Minibinder variants against the chaperone NapD

The binder covers a surface of NapD from Planctomycetia that is built mostly from beta strands, with exposed hydrophobic side chains and a strand edge flanked by acidic residues. All structures and outcomes described here are predicted by computation, and none has been checked by experiment.

Target sequence, possibly one domain of the protein: MIASVVATLEERVRPRQEIIHEISQMPDVEVGETVASGNRIPITIDSSSPNALEEITRRMQACEGVALVDIVFVHFENEPDESLAPATEGIN

Starting binder, 86 residues: SYRLKSVSLKDAKTGREVKILEVDAGVVERPDHVLVNWFLKVEEDGRVFYEYFFLKVRKKRPQPVRAIKLDPNGNPLYEITIRLVN

In silico complex, binder last:
Amino acid sequence: MIASVVATLEERVRPRQEIIHEISQMPDVEVGETVASGNRIPITIDSSSPNALEEITRRMQACEGVALVDIVFVHFENEPDESLAPATEGIN
Amino acid sequence: SYRLKSVSLKDAKTGREVKILEVDAGVVERPDHVLVNWFLKVEEDGRVFYEYFFLKVRKKRPQPVRAIKLDPNGNPLYEITIRLVN
Repeated sequence: MIASVVATLEERVRPRQEIIHEISQMPDVEVGETVASGNRIPITIDSSSPNALEEITRRMQACEGVALVDIVFVHFENEPDESLAPATEGIN
Repeated sequence: SYRLKSVSLKDAKTGREVKILEVDAGVVERPDHVLVNWFLKVEEDGRVFYEYFFLKVRKKRPQPVRAIKLDPNGNPLYEITIRLVN
């Protein structure tokens, strides 16, 4: 699944560029285009599950200078109405 | 280059189509995906709103692409369906 989130930064705590850099180093995270003056940062997250997404957003919110992480969009590629996940192979 | 071919919105609770009056879209291309941001001018209950969307779309994904916009409380607000052209 792919999620679109918005991180609200507290730039008084840390330089904006430092916060964005730390977020951009997280696995499966991409920071979108930002304006130089905005404290709301668009971010996309690739996640294997809703639980994994929650873990990633929790880690992101724990970054110093991140006040809030809001999930705005969720995009299920092969999951939403498909109970027919191909698990018939039984690999491992 | 990738461009937005079509977009539609449905109310996530009722399934009714939401009228889109205008679309202003930007696309940023990456090697294996595109980032799409756009403003939609929409009409609901006789009122006009602007909605902002930001999505990552993988190039190998079959179209149309479906996503769910959440309200501030995390509840589904809109189901969005998009098609891109290259």

At the start, binder Ile68 and Leu70 pair backbone to backbone with target Val74 and Val72. Binder Phe54 lies against the target's strands, and binder Arg30, Lys56 and Arg58 form salt bridges. Every change is in the binder, and each variant is made from and compared with the working design, the best so far.

1. Tyrosine 2 to tryptophan and glycine 26 to glutamate alter positions with no steady target contact. The predicted effect is neutral, and neither change is kept. The new residues also stay off the target. Elsewhere, binder Leu35 gains packing against target Glu30, and binder Lys56 and Arg61 gain hydrogen bonds to target His75 and Phe76, without evident benefit.

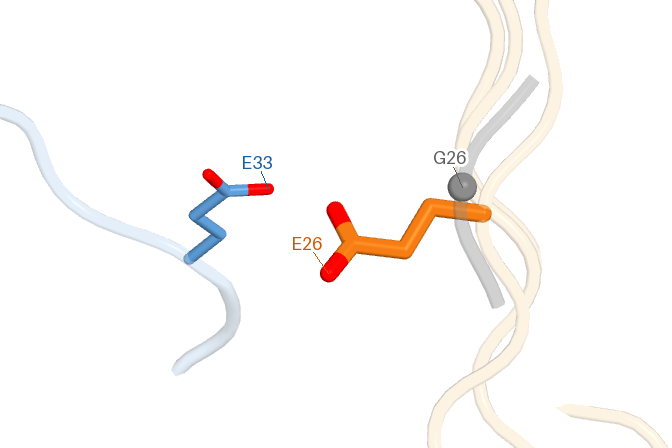
Glycine 26 to glutamate, with the old residue in gray, the new side chain in orange and target Glu33 in blue. Only one of the repeated predictions is pictured each time, with dashes for its possible hydrogen bonds; only those that persist from model to model count as bonds in the text.

2. This variant combines tryptophan 38 to leucine, phenylalanine 54 to glutamine and lysine 56 to arginine. Trp38 lies outside the interface. Phe54 rests on target Gly32, Pro42, Ile43 and Thr44, with a backbone hydrogen bond to Ser4. Lys56 touches target Ile2 and Thr44 and forms a salt bridge with Asp46. The variant scores far below the working design and is dropped. It cannot be placed reliably on the target. Replacing a well-packed ring with a polar amide is a plausible cause, though not an isolated one.

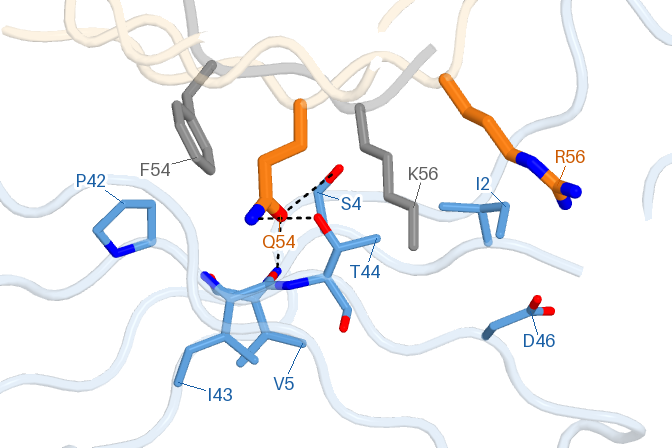
Phenylalanine 54 to glutamine and lysine 56 to arginine, with target Ile2, Ser4, Pro42, Thr44 and Asp46.

3. The changes are histidine 33 to lysine, arginine 61 to leucine, isoleucine 68 to phenylalanine and leucine 70 to valine. His33 hydrogen-bonds to target Glu30, Arg61 contacts target His75 and Glu77, and the other two pair with the target's strand edge. The predicted effect is strongly negative, so the set is discarded. No dependable arrangement emerges. New side chains might disturb the strand pairing, and leucine cannot supply arginine's side-chain hydrogen bonds.

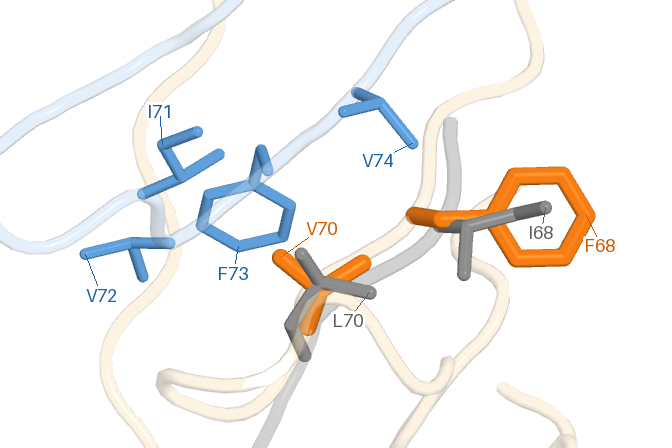
Leucine 70 to valine and isoleucine 68 to phenylalanine, overlaid on the earlier complex beside target Ile71 through Val74.

4. Arginine 30 to glutamate, at a salt bridge with target Glu30, joins phenylalanine 54 to glutamine and lysine 56 to arginine, whose original residues both touch target Thr44. The combination is predicted to destabilize the complex greatly and is rejected. Its geometry is uncertain. The reversed charge could repel the target, but the other two changes already fare badly without it in variant 2.

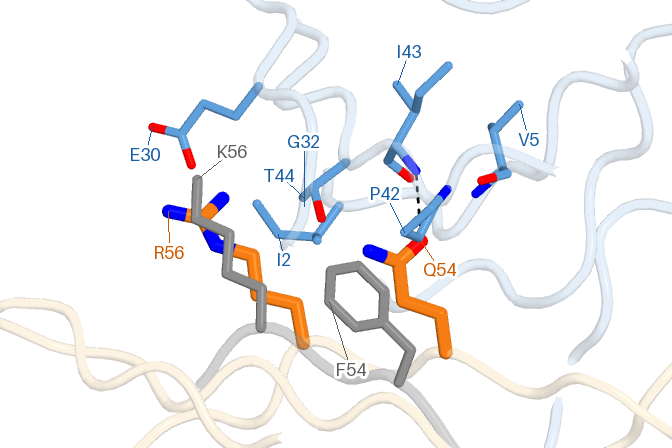
Phenylalanine 54 to glutamine and lysine 56 to arginine, with target Ile2, Glu30, Gly32 and Pro42 through Thr44.

5. Arginine 30 to leucine, leucine 55 to glutamine, lysine 56 to tyrosine and valine 65 to threonine come together. The old residues meet target Glu30, Phe73, Asp46 and His75, respectively. The variant is predicted to diminish binding sharply and is set aside. No trustworthy contacts can be read, but removing positive charges while making hydrophobic positions more polar probably suits this surface poorly.

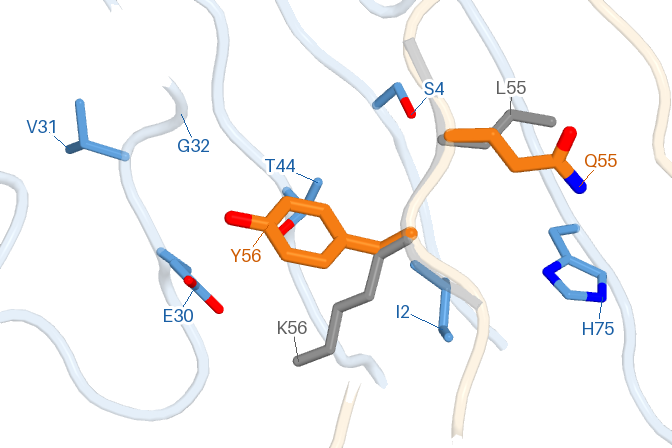
Lysine 56 to tyrosine and leucine 55 to glutamine, overlaid on the earlier complex with target Ile2, Ser4, Thr44 and His75.

6. Alanine 25 to glycine, in a strand, and lysine 60 to serine, in a loop, replace residues with no lasting target contact. The predicted effect is positive, and this becomes the working design. Neither new residue engages the target, but the binder shifts and its Leu35 settles against target Glu30. That contact brings no gain in variant 1, so the reason remains unclear.

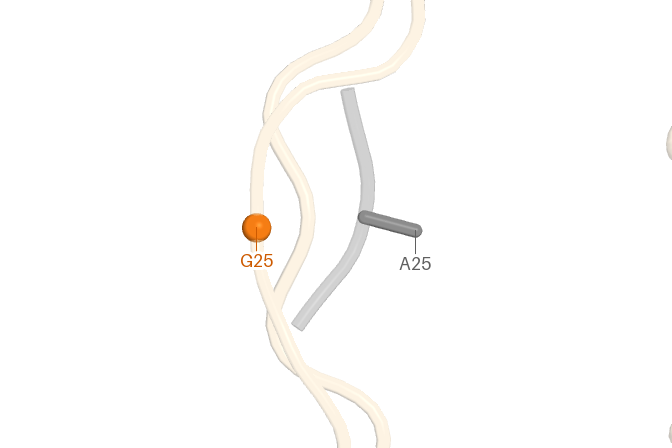
Alanine 25 to glycine, with no target residue close enough to draw.

7. This variant carries histidine 33 to aspartate, leucine 35 to alanine, lysine 56 to histidine and arginine 66 to leucine. His33 and Leu35 contact target Glu30, Lys56 pairs with target Asp46, and Arg66 grazes target His75. It scores far below the working design, which stays. The binder's placement is unresolved. Adding an acid and removing positive charges plausibly works against the target's acidic patches.

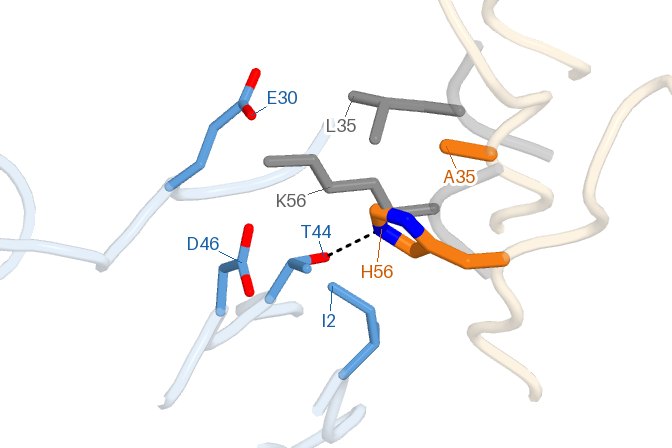
Lysine 56 to histidine and leucine 35 to alanine, with target Ile2, Glu30, Thr44 and Asp46.

8. The changes are leucine 35 to isoleucine, phenylalanine 54 to asparagine and arginine 58 to histidine. Leu35 touches target Glu30, Phe54 covers target Ser4, Pro42 and Ile43, and Arg58 bridges target Asp46 and Glu77. A large negative effect is predicted, and nothing is kept. No clear binding mode appears. Likely liabilities are the missing ring and a short, mostly uncharged histidine in place of arginine.

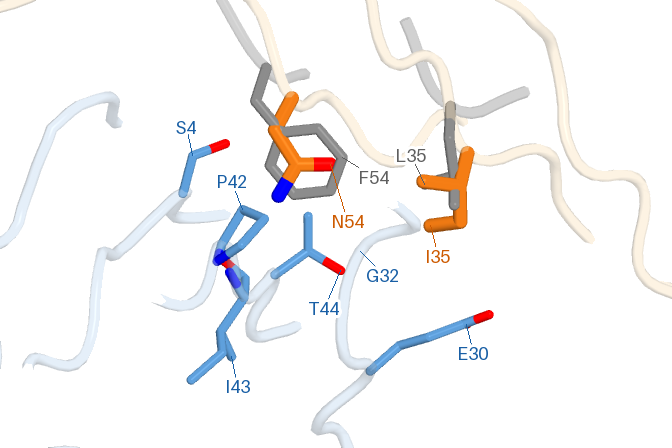
Phenylalanine 54 to asparagine and leucine 35 to isoleucine, with target Ser4, Glu30, Gly32 and Pro42 through Thr44.

9. Leucine 35 to valine, phenylalanine 53 to tyrosine, lysine 56 to arginine and arginine 58 to glutamate are combined. Leu35 and Phe53 lie against target Glu30 and Phe73, while Lys56 and Arg58 share target Asp46. The variant is predicted to destabilize the complex severely and is dropped. Its contacts cannot be assigned, though a glutamate at position 58 could repel both target Asp46 and Glu77.

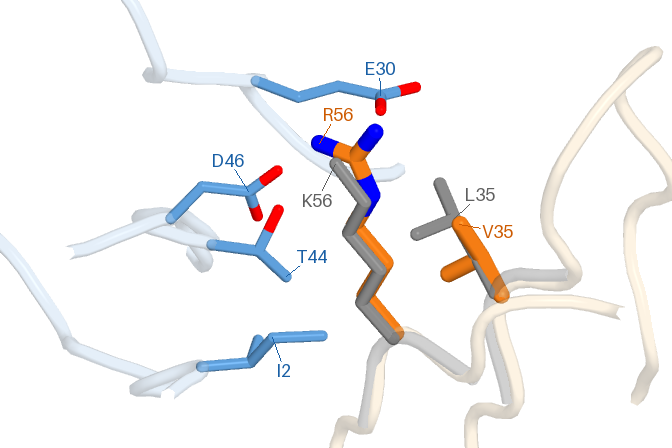
Lysine 56 to arginine and leucine 35 to valine, overlaid on the earlier complex with target Ile2, Glu30, Thr44 and Asp46.

10. Histidine 33 to phenylalanine accompanies leucine 55 to methionine and aspartate 71 to phenylalanine. His33 hydrogen-bonds to target Glu30, Leu55 touches target Phe73, and loop residue Asp71 has no regular partner on the target. The variant scores far below the working design and is discarded. It has no reliable orientation. One possible cause is that phenylalanine cannot reproduce histidine's hydrogen bond.

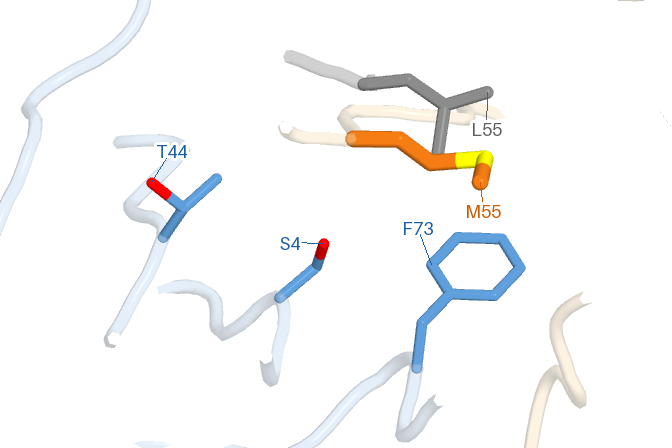
Leucine 55 to methionine, with target Ser4, Thr44 and Phe73.

11. Histidine 33 to lysine and leucine 70 to phenylalanine affect the hydrogen-bond partner of target Glu30 and the strand partner of target Val72. Together they are predicted to diminish binding greatly, and neither is retained. The complex is again poorly defined. A ring may crowd the paired strands, or lysine may fit badly despite its complementary charge. Variant 3 also alters both positions, so it cannot separate these explanations.

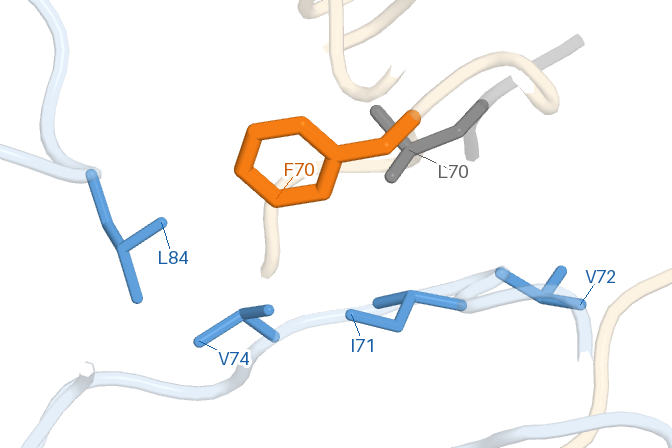
Leucine 70 to phenylalanine, with target Ile71, Val72, Val74 and Leu84.

12. Alanine 12 to leucine, arginine 47 to glutamate and glutamine 63 to asparagine involve loop and strand positions without stable target contacts. They are predicted to stabilize the complex, and all enter the working design. The new residues stay clear of the target, but the binder shifts, restoring packing seen at the start: Val28 on target Glu33 and Leu70 on target Val74. The benefit is probably indirect.

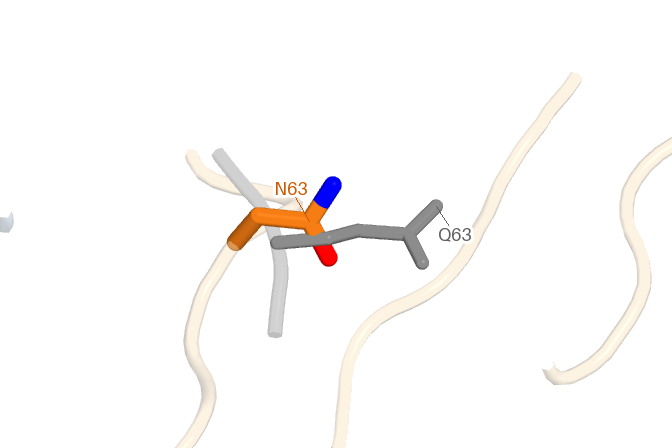
Glutamine 63 to asparagine, with no target residue within drawing range.

13. Lysine 10 to valine, leucine 21 to isoleucine and leucine 77 to isoleucine fall in strands outside the interface. The variant scores about level with the working design and is not adopted. No target contact appears. Beta-branched side chains generally suit strands, but show no advantage here.

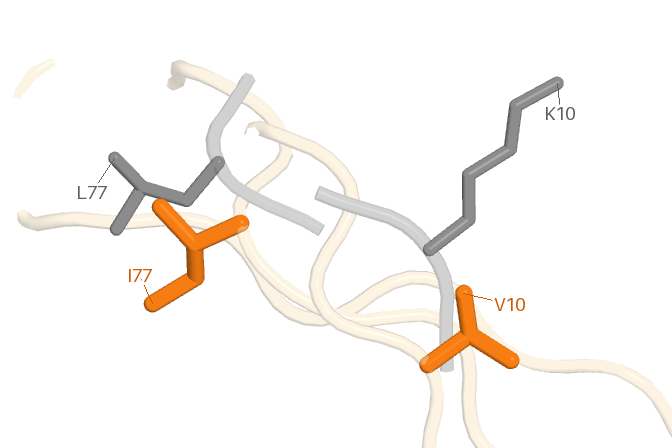
Lysine 10 to valine and leucine 77 to isoleucine, with no target residue nearby.

14. The changes are arginine 30 to lysine, leucine 35 to alanine, phenylalanine 54 to leucine and lysine 69 to arginine. Arg30 and Leu35 engage target Glu30, Phe54 spans target Ser4, Val6, Pro42 through Thr44 and Val72, and Lys69 touches target Phe73. The predicted effect is strongly negative, leaving the working design in place. In the shifted complex, Lys30 pairs with target Glu33 instead, Ala35 hardly reaches target Glu30, and Leu54 misses target Val6 and Val72. Binder Leu55 also leaves target Phe73. New packing by binder Tyr52, Ala67 and Arg69 apparently cannot compensate.

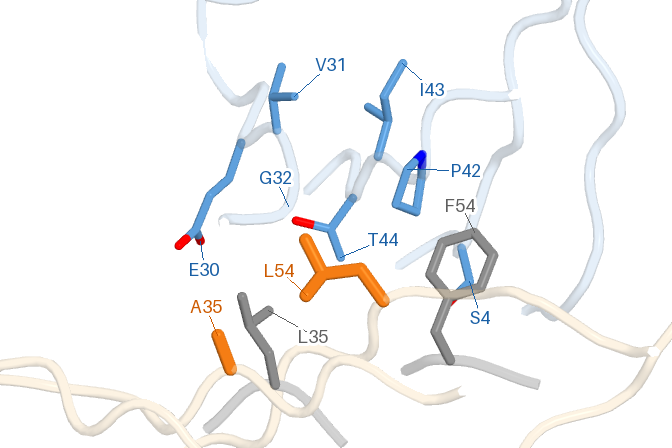
Phenylalanine 54 to leucine and leucine 35 to alanine, with target Ser4, Glu30 through Gly32 and Pro42 through Thr44.

15. This variant makes valine 28 to leucine, asparagine 63 to histidine and arginine 83 to phenylalanine its changes. Of the old residues, only Val28 touches the target, at Glu33. The variant scores below the working design and is dropped. None of the replacements holds a target contact, although binder Asn37 gains a hydrogen bond to target Glu33. Compact valine may fit this strand position better than leucine.

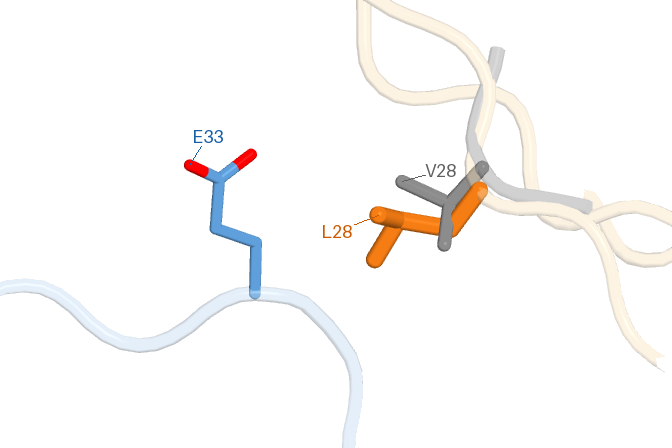
Valine 28 to leucine, with target Glu33.

16. Tyrosine 2 to tryptophan, aspartate 11 to asparagine, glycine 26 to glutamate and tryptophan 38 to glutamine replace residues with no persistent target contact. The set is predicted to boost binding and becomes the working design. Contacts do not explain this: Glu26 sits near the like charge of target Glu33, the other replacements stay unengaged, and binder Arg58 loses packing against target Ile2. The neutral result of variant 1 hints at a role for positions 11 or 38, but the background now differs.

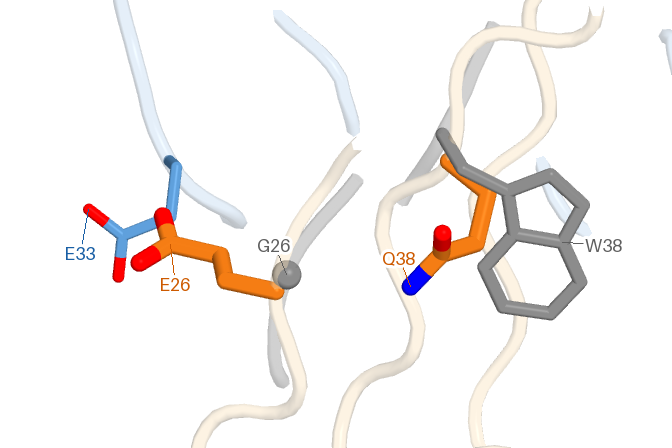
Glycine 26 to glutamate and tryptophan 38 to glutamine, with target Glu33.

17. Lysine 56 to arginine comes with arginine 61 to serine, asparagine 63 to proline and arginine 66 to lysine. Lys56 and Arg61 form salt bridges with target Asp46 and Glu79, Asn63 has a backbone hydrogen bond to target Asn78, and Arg66 brushes target Val74 through Phe76. The variant is predicted to destabilize the complex greatly and is rejected. Arg56 still touches target Asp46 and reaches the backbone of target Asp28, but lacks the salt bridge. Ser61 hydrogen-bonds to target Glu77 instead, and Pro63 loses contact. The lost polar links probably outweigh the new ones.

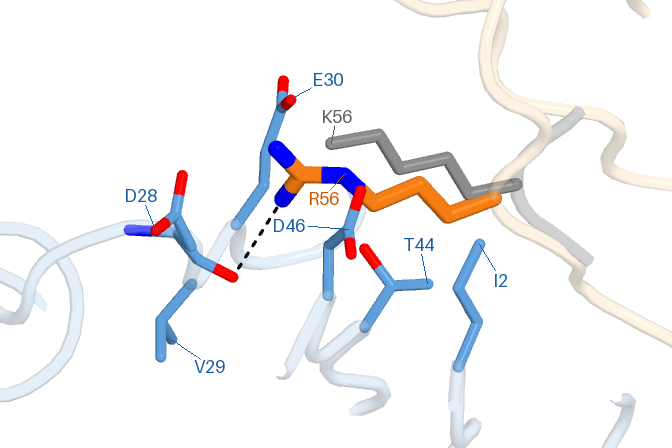
Lysine 56 to arginine, with target Ile2, Asp28, Thr44 and Asp46.

18. Glutamate 51 to tyrosine and aspartate 71 to tyrosine replace acids that only skim target Phe73 and Ile71, respectively. The variant scores far below the working design and is not kept. Neither ring settles on the target. Binder Leu70 loses packing against target Val74, while binder Arg58 regains target Ile2. These small differences hardly explain so large a drop.

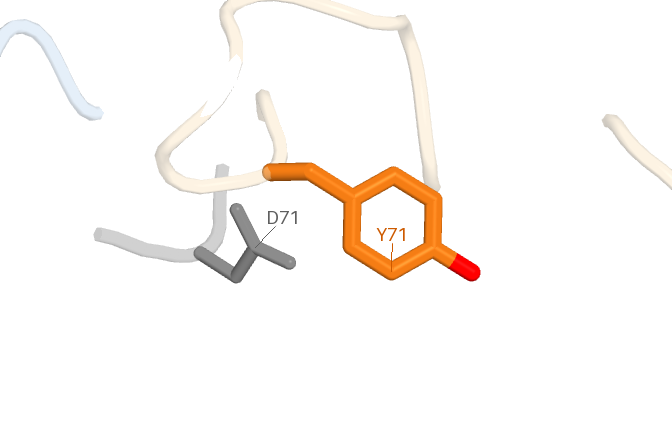
Aspartate 71 to tyrosine, with no target residue close enough to show.

The best design is variant 16, which scores far above the start and carries the changes from variants 6, 12 and 16.

Final sequence: SWRLKSVSLKNLKTGREVKILEVDGEVVERPDHVLVNQFLKVEEDGEVFYEYFFLKVRKSRPNPVRAIKLDPNGNPLYEITIRLVN

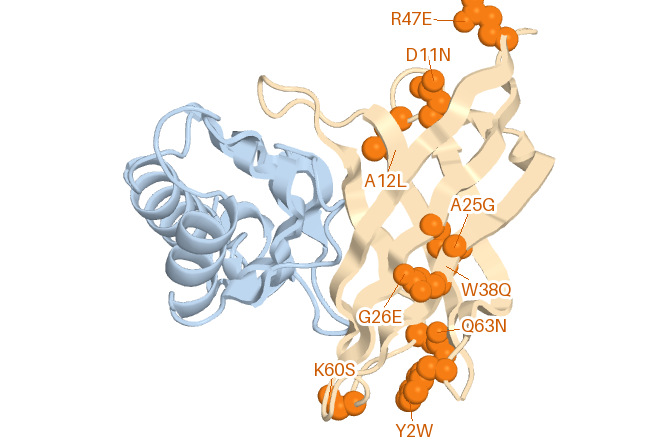
The final complex, with the target in pale blue, the binder in pale orange and side chains that differ from the start as orange spheres.

The predictions favor a binder that pairs with the target's strand edge and covers the hydrophobic surface beside it. Binder Ile68 and Leu70 supply the backbone pairing with target Val74 and Val72. Hydrophobic binder residues Phe53, Leu55 and Ile80 gather around target Phe73, and an aromatic ring at binder position 54 covers target Ser4, Val6, Pro42 and Ile43.

Around that core, the predictions favor positive charges and hydrogen-bond donors facing the target's acids: binder Arg30 and His33 at target Glu30, Lys56 and Arg58 at target Asp46, Arg58 also at target Glu77, and Arg61 at target Glu79. Aliphatic binder residues Val28 and Leu35 add packing against target Glu33 and Glu30.

The predictions disfavor sets of changes that remove or reverse those charges, shrink Phe54, replace His33 or Leu70, or put a ring at binder position 71. Even lysine 56 to arginine appears only in much poorer variants. Because changes always come in groups, each position's preference is an inference. Every predicted gain comes from keeping the established contact residues and varying positions outside them, although such changes do not always help.